# Mutating an antibody Fv against an Enterococcus KTSC domain-containing protein

Target, a KTSC domain-containing protein: MDMIPVSSSNMVAAGYDSSSQELTVQFQNGAYTHLGVPQYVYDGLMSSPSKGSYYHQNIKRYPYRHGY

Starting Fv: VH: QVQLQQSGPRLVRPSQTLSLTCAISGDSITTNFVAWSWIRQSPSRGLEWLGRTGYVNKWYNDYAVSVKSRITVNPDTSRNQFTLQLNSVTPEDTALYYCARTEWLSNSIYLDYWGQGTLVTVSS VL: QSALTQPASVSGSPGQSITISCTGTSSDIGRFNDVTWYQQHPDKAPKVLLYYVNKRASGVSSRFSGSKSGNTASLTISGLQAEDQADYHCSSDNLREAYVFGGGTKLTVL

Computed backbone of the complex, before any changes:
């Protein structure tokens, strides 16, 4: 999974693996890997003007593990 | 109606493994986007989340940093239950242990159903 | 370990309003963290009251309300009743743990 840097006050980078449907979001002090995330949700994150708001509204509700 | 029924020993000796079981009725351990957690409660530490197992197209685990080196949470699909194993216990692991459920994607990420609790004492 | 600070106890008289605070860091309570409140009566498992800071769980009275400002979340109980006497726990998710809990607050109704 390639992590792509993002411009946000708290989110540092995001990466997505379409074969496993895993979306990893790196924050300054840790990361979450969200499970069962559809491609269009990741695409929405990367195109969003406010990635923190998008994450909270659309991604955080997906099951996750801490870290990679 | 989802119900969680706990079982397991009430006394464990230091350095041994604490093992508890949580049996599920009214739901399936394999329900997609559901997580199954262990939490403990003590006077000195309050509530502490220990770890969880869940199924999202495959099994996953997530463990609290403080116990990550000693804990295993396993599903048992044939019995519709999940277990806690906590290795190398000390008296500081004495607590009231709970199992609990989280249902994702339905606007709830909280622990919605809890077991009845099992008081485990770690003592010589 | 517990990164969330709650007052150890609060008290109020029937009919009054009380507020219980829950303070953490930006990684615990900050902009991206959701806050859950649990009520726990003696010898019972915790029961969820509020989630996502201010949303009431099914069957929870509108007397329970929540808010968050900065790194502090608040549970407000209006019209205090005898059955509200219980322990109250806040929790949030943070980047290191699925759930982080406050130390709990004992509410006494006098």
């Amino acid at each position: 999974m390639d992590m792509i840097p993002v411009s946000s006050s708290n989110m540092v980078a995001a990466g997505y693996d379409s074969s496993s449907q895993e979306l990893t979001v790196q924050f300054q002090n840790g990361a979450y890997t969200h499970l069962g995330v559809p491609q269009y949700v990741y695409d929405g994150l990367m195109s969003s003007p406010s990635k923190g708001s998008y994450y909270h509204q659309n991604i955080k509700r997906y099951p996750y593990r801490h870290g990679y | 109606q989802v119900q969680l029924q706990q079982s397991g020993p009430r006394l464990v000796r230091p350095s041994q493994t604490l093992s508890l079981t949580c049996a599920i009725s009214g739901d399936s351990i394999t329900t997609n986007f559901v997580a199954w957690s262990w939490i403990r409660q003590s006077p000195s530490r309050g509530l502490e989340w220990l770890g969880r197992t869940g199924y999202v197209n495959k099994w996953y685990n997530d463990y609290a940093v403080s116990v990550k080196s000693r804990i295993t949470v396993n599903p048992d699909t044939s019995r519709n239950q999940f277990t806690l194993q906590l290795n190398s216990v000390t008296p500081e692991d004495t607590a009231l242990y709970y199992c609990a459920r989280t249902e994702w994607l339905s606007n709830s990420i909280y622990l919605d159903y809890w077991g009845q609790g099992t008081l485990v004492t770690v003592s010589s | 370990q517990s990164a969330l600070t709650q007052p150890a106890s609060v008290s109020g008289s029937p009919g009054q309003s009380i507020t219980i605070s829950c303070t953490g860091t930006s990684s615990d309570i900050g902009r991206f963290n959701d806050v859950t409140w649990y009520q726990q009566h003696p010898d019972k498992a915790p029961k969820v009251l509020l989630y996502y800071v201010n949303k009431r769980a099914s069957g929870v009275s509108s007397r329970f309300s929540g808010s968050k400002s900065g790194n502090t979340a608040s549970l407000t109980i209006s019209g205090l009743q005898a059955e509200d006497q219980a322990d109250y726990h806040c929790s949030s998710d943070n980047l290191r743990e699925a759930y982080v809990f406050g130390g709990g607050t004992k509410l006494t109704v006098l």

The site combined strand residues, including Y32, L35, Y64 and H66, with the loop from K60 to P63. VH lay against L35, P63 and their neighbors, while VL met F27, Y32 and K60. Antibody residues are labeled VH or VL, unlabeled residues belong to the target, and numbering is sequential along each chain.

All structures and binding outcomes here were predicted in silico, not measured.

## VL D34->N

The first candidate, VL D34->N, was predicted to bind more weakly than the starting Fv, which remained the working design. This CDR-L1 aspartate had formed a salt bridge with K60. Asparagine, similar in shape but uncharged, could not be placed reliably, suggesting that the charge mattered.

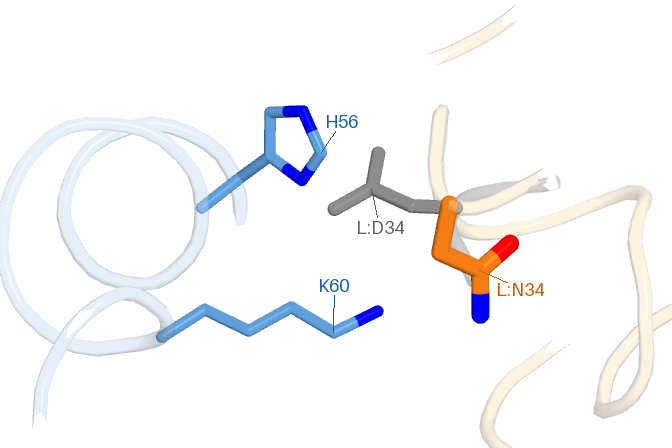
VL D34->N near H56 and K60, with the old side chain gray, the new one orange and target residues blue. In every panel, a dashed line is a polar contact in that particular model; the text follows the consensus of the predictions, so the two can differ.

## VL D34->L

With VL D34->L, the Fv was predicted to bind far more weakly. Its placement was uncertain, but leucine offers K60 neither a charge nor a hydrogen bond, which may explain the larger penalty.

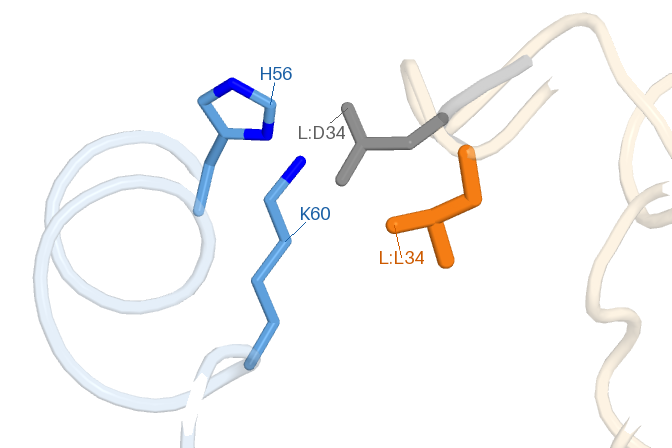
VL D34->L beside target H56 and K60.

## VH Y60->I

VH Y60->I left predicted binding about the same and was not kept. Both side chains at this CDR-H2 position rested against L35, so a nonpolar surface may have been enough. Elsewhere, VH F33 gained contact with Y62 and VL L95 a backbone hydrogen bond to Y64, while VH R52 lost its bond to Y64 and VH D62 some contact with H66.

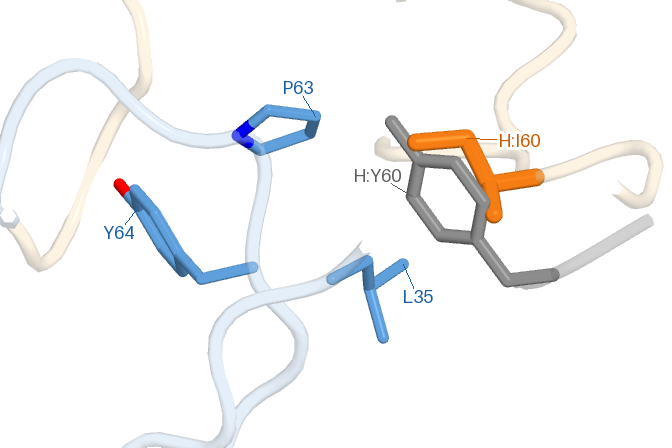
VH Y60->I with target L35, P63 and Y64.

## VH F33->G

The VH F33->G candidate was predicted to bind much more weakly. The CDR-H1 ring had lain against G36 and P63, and no dependable arrangement emerged without it. Glycine probably removed useful packing and may also have loosened the loop.

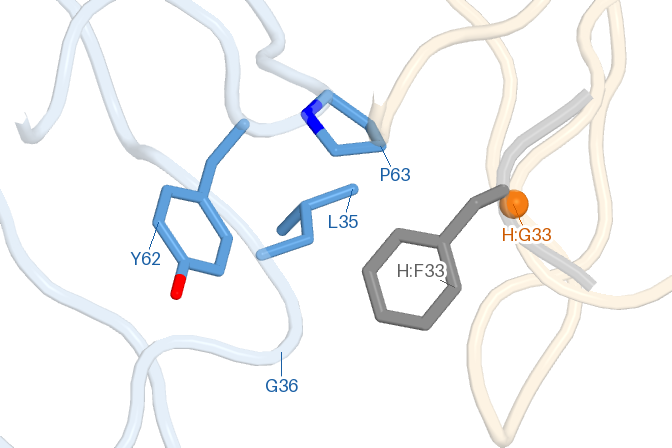
VH F33->G, laid onto the earlier design's pose, near target L35, G36, Y62 and P63.

## VL N94->H/VL E97->L

Together, VL N94->H/VL E97->L greatly weakened predicted binding. The original CDR-L3 residues had hydrogen-bonded through their backbones to Y32 and H66, respectively, and neither replacement was confidently positioned. An altered loop shape could have disrupted those bonds, but neither mutation was tested alone.

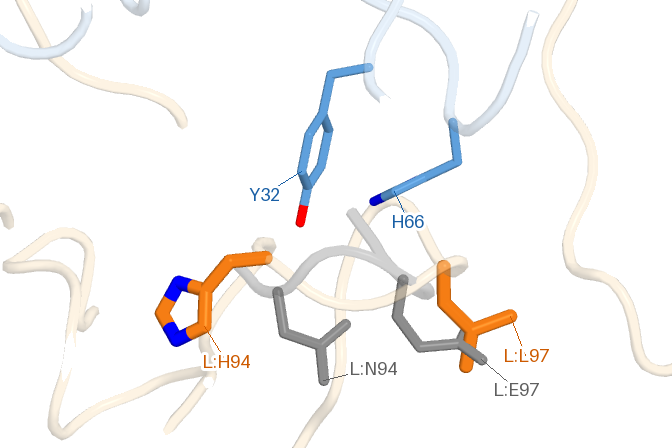
VL N94->H/VL E97->L with target Y32 and H66.

## VL D34->Y

An Fv carrying VL D34->Y was predicted to bind far more weakly. The K60 salt bridge again gave way to an uncertain geometry. Amide, aliphatic and aromatic replacements had all fared worse, pointing to a need for the negative charge.

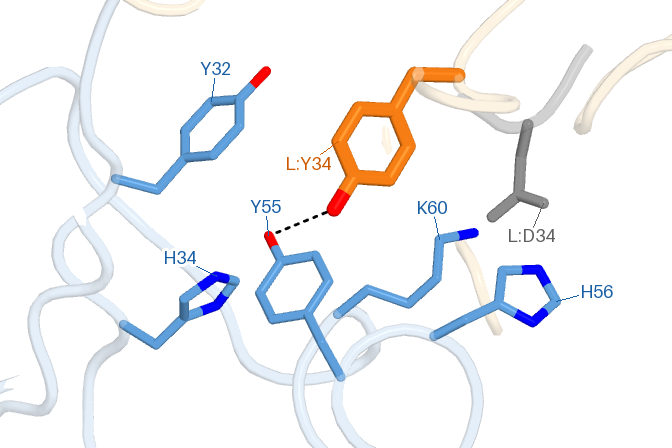
VL D34->Y among target Y32, H34, Y55, H56 and K60.

## VH V56->M

The VH V56->M candidate was predicted to bind more tightly and became the working design. Like valine, methionine at this CDR-H2 position touched L35 and P63, but its longer, flexible chain may have fitted that nonpolar patch better. VH F33 also gained packing against Y62, and VH W104 against R61.

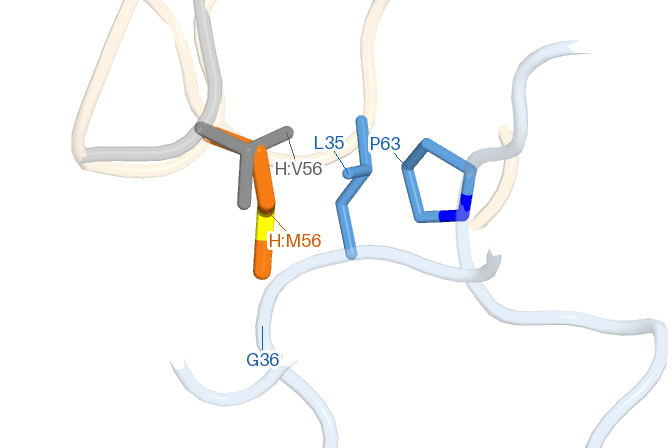
VH V56->M beside target L35, G36 and P63.

## VH M56->G/VL L95->M

With VH M56->G/VL L95->M, the Fv was predicted to bind much more weakly than the new working design. VH M56 had covered L35 and P63, and VL L95 in CDR-L3 had met Y32; their replacements could not be located with confidence. Stripping a side chain from the nonpolar patch was a plausible cause, although the VL mutation may have contributed.

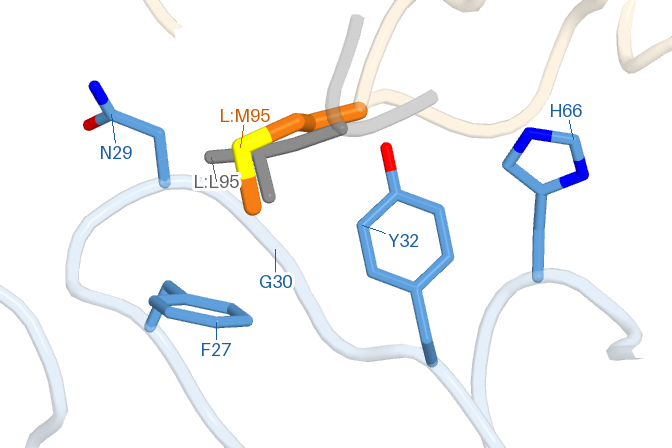
VL L95->M with target F27, N29, G30, Y32 and H66.

## VH T31->K/VL E97->R

Predicted binding fell sharply with VH T31->K/VL E97->R. Neither position, in CDR-H1 and CDR-L3 respectively, held a stable target contact in the working design or the candidate, so contacts did not explain the result. Both mutations made the Fv more positive, possibly a drawback at a site containing K60, R61 and R65.

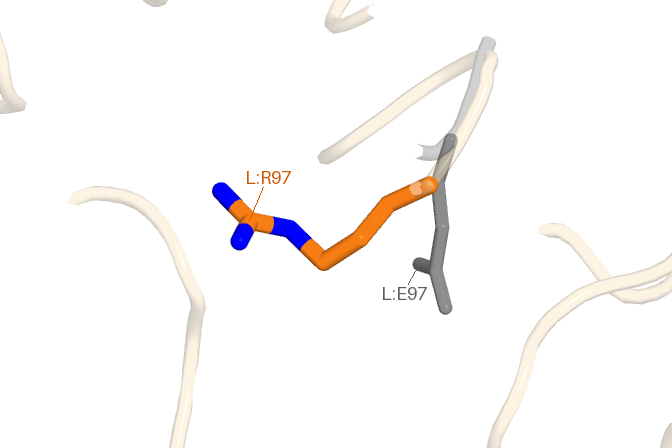
VL E97->R, with the old binder laid onto the new pose and no target residue close enough to draw.

## VH N107->Y/VL Y52->Q

The VH N107->Y/VL Y52->Q candidate was predicted to bind far more weakly. VH N107 in CDR-H3 had grazed R61, and VL Y52 in CDR-L2 had brushed H56. Neither replacement engaged the target consistently, while VL R96 gained a backbone hydrogen bond to Y32. These small changes did not readily account for so large a loss.

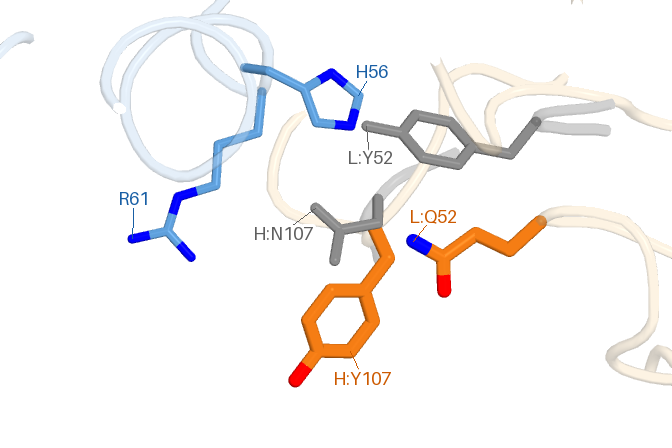
VH N107->Y/VL Y52->Q near target H56 and R61.

## VH E103->I/VL R31->M

With VH E103->I/VL R31->M, the Fv was predicted to bind far more tightly, and both mutations joined the working design. In CDR-L1, arginine had only skimmed N10, whereas methionine packed against N10 and F27, whose ring suits a nonpolar partner. VH position 103, in CDR-H3, made no lasting target contact before or after, but could have influenced loop shape, so the credit could not be divided.

Elsewhere, VH N107 gained a hydrogen bond to the H56 backbone, VL S27 gained one to N29, and VL F32 settled against F27. VH Y60 lost contact with P63, and VH W104 with R61 and Y62.

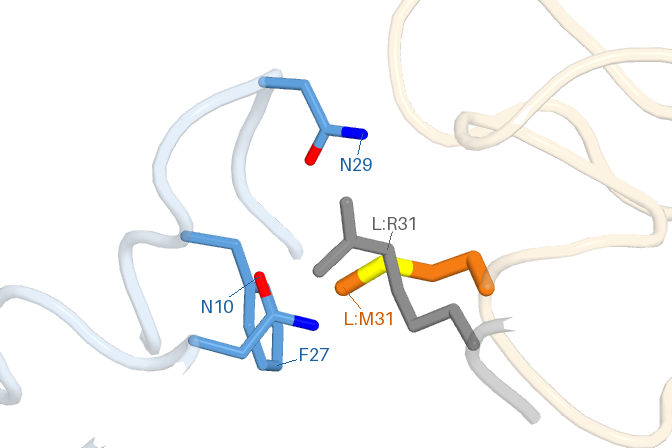
VL R31->M beside target N10, F27 and N29.

## VH K58->R/VL E97->R

The VH K58->R/VL E97->R candidate was predicted to bind about as tightly as the working design and was not adopted. In CDR-H2, a salt bridge with E22 gave way to packing against S20, while VL position 97 lost a marginal contact with H66. The E22 bridge therefore seemed replaceable, and VL R97 was tolerated in this combination.

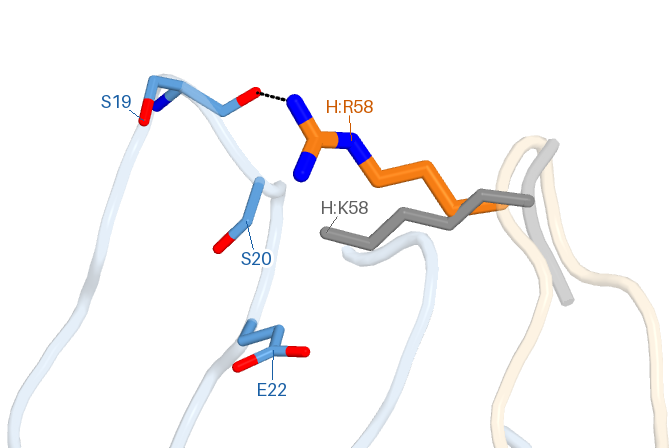
VH K58->R with target S19, S20 and E22.

## VH R52->W/VL L95->F

VH R52->W/VL L95->F made predicted binding much weaker. The CDR-H2 arginine had hydrogen-bonded to the Y64 backbone, but tryptophan only brushed L35 and Y64. VL F95 retained leucine's contacts with F27, N29, G30 and Y32. VH W104 regained R61, while VH D62 lost its packing against H66 and VL S27 its bond to N29. Losing the arginine's bond was a plausible cause, though the larger VL side chain could also have shifted the interface.

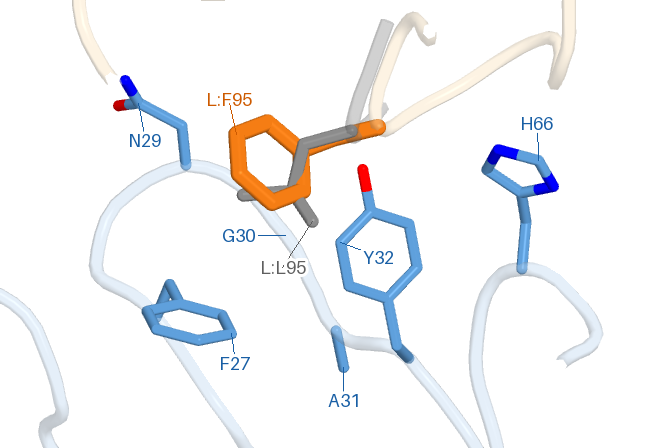
VL L95->F among target F27, N29, G30, A31, Y32 and H66.

## VH R52->N/VL M31->I

The Fv bearing VH R52->N/VL M31->I was predicted to bind far more weakly. Asparagine, probably too short, lost the bond to Y64, and branched isoleucine kept only a faint contact with N10 in place of methionine's packing against N10 and F27. VH K58 also lost its E22 bridge, and VL L95 its contacts with N29 and G30. Either mutation, or both, could have been responsible.

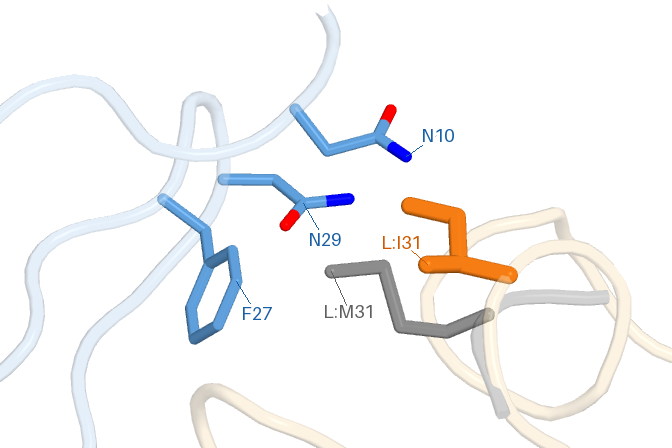
VL M31->I near target N10, F27 and N29.

## VH I109->V

Predicted binding was essentially unchanged by VH I109->V, which was not retained. Both residues at this CDR-H3 position made only glancing contact with Y64, so the missing methyl group probably contributed little.

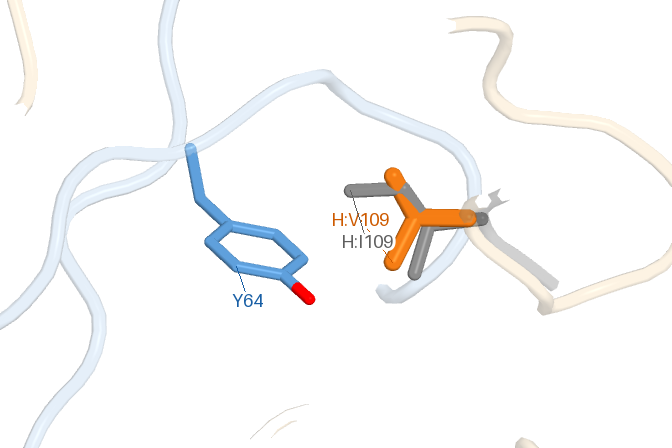
VH I109->V beside target Y64.

## The resulting design and the target's preferences

The best design carried VH V56->M/VH E103->I/VL R31->M. It was predicted to bind far more tightly than the starting Fv, through a confidently modeled interface.

Final Fv: VH: QVQLQQSGPRLVRPSQTLSLTCAISGDSITTNFVAWSWIRQSPSRGLEWLGRTGYMNKWYNDYAVSVKSRITVNPDTSRNQFTLQLNSVTPEDTALYYCARTIWLSNSIYLDYWGQGTLVTVSS VL: QSALTQPASVSGSPGQSITISCTGTSSDIGMFNDVTWYQQHPDKAPKVLLYYVNKRASGVSSRFSGSKSGNTASLTISGLQAEDQADYHCSSDNLREAYVFGGGTKLTVL

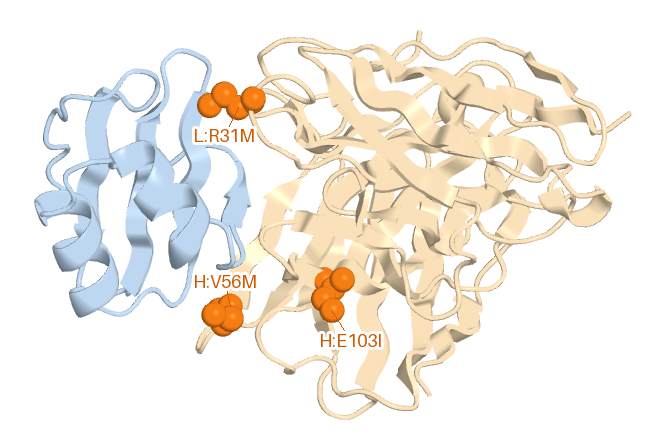
The whole final complex, with the target pale blue, the binder pale orange and side chains that differ from the start as orange spheres.

The predictions most clearly favored aspartate at VL 34, opposite K60, and nonpolar cover over L35 and P63: phenylalanine at VH 33, methionine at VH 56, and tyrosine or isoleucine at VH 60. Paired mutations gave less direct support for methionine at VL 31 against N10 and F27, together with isoleucine at VH 103, and for arginine at VH 52 to reach the Y64 backbone.

The modeled interface also rested on VL L95 and VL F32 against F27 and Y32, VH W104 against P63 and Y64, and hydrogen bonds from VH D62, VH N107, VL D93 and the VL N94 backbone, although none of these residues was tested alone. The predictions disfavored neutralizing the partner of K60, cutting packing side chains down to glycine and, more tentatively, replacing VH R52 or the CDR-L3 residues around Y32.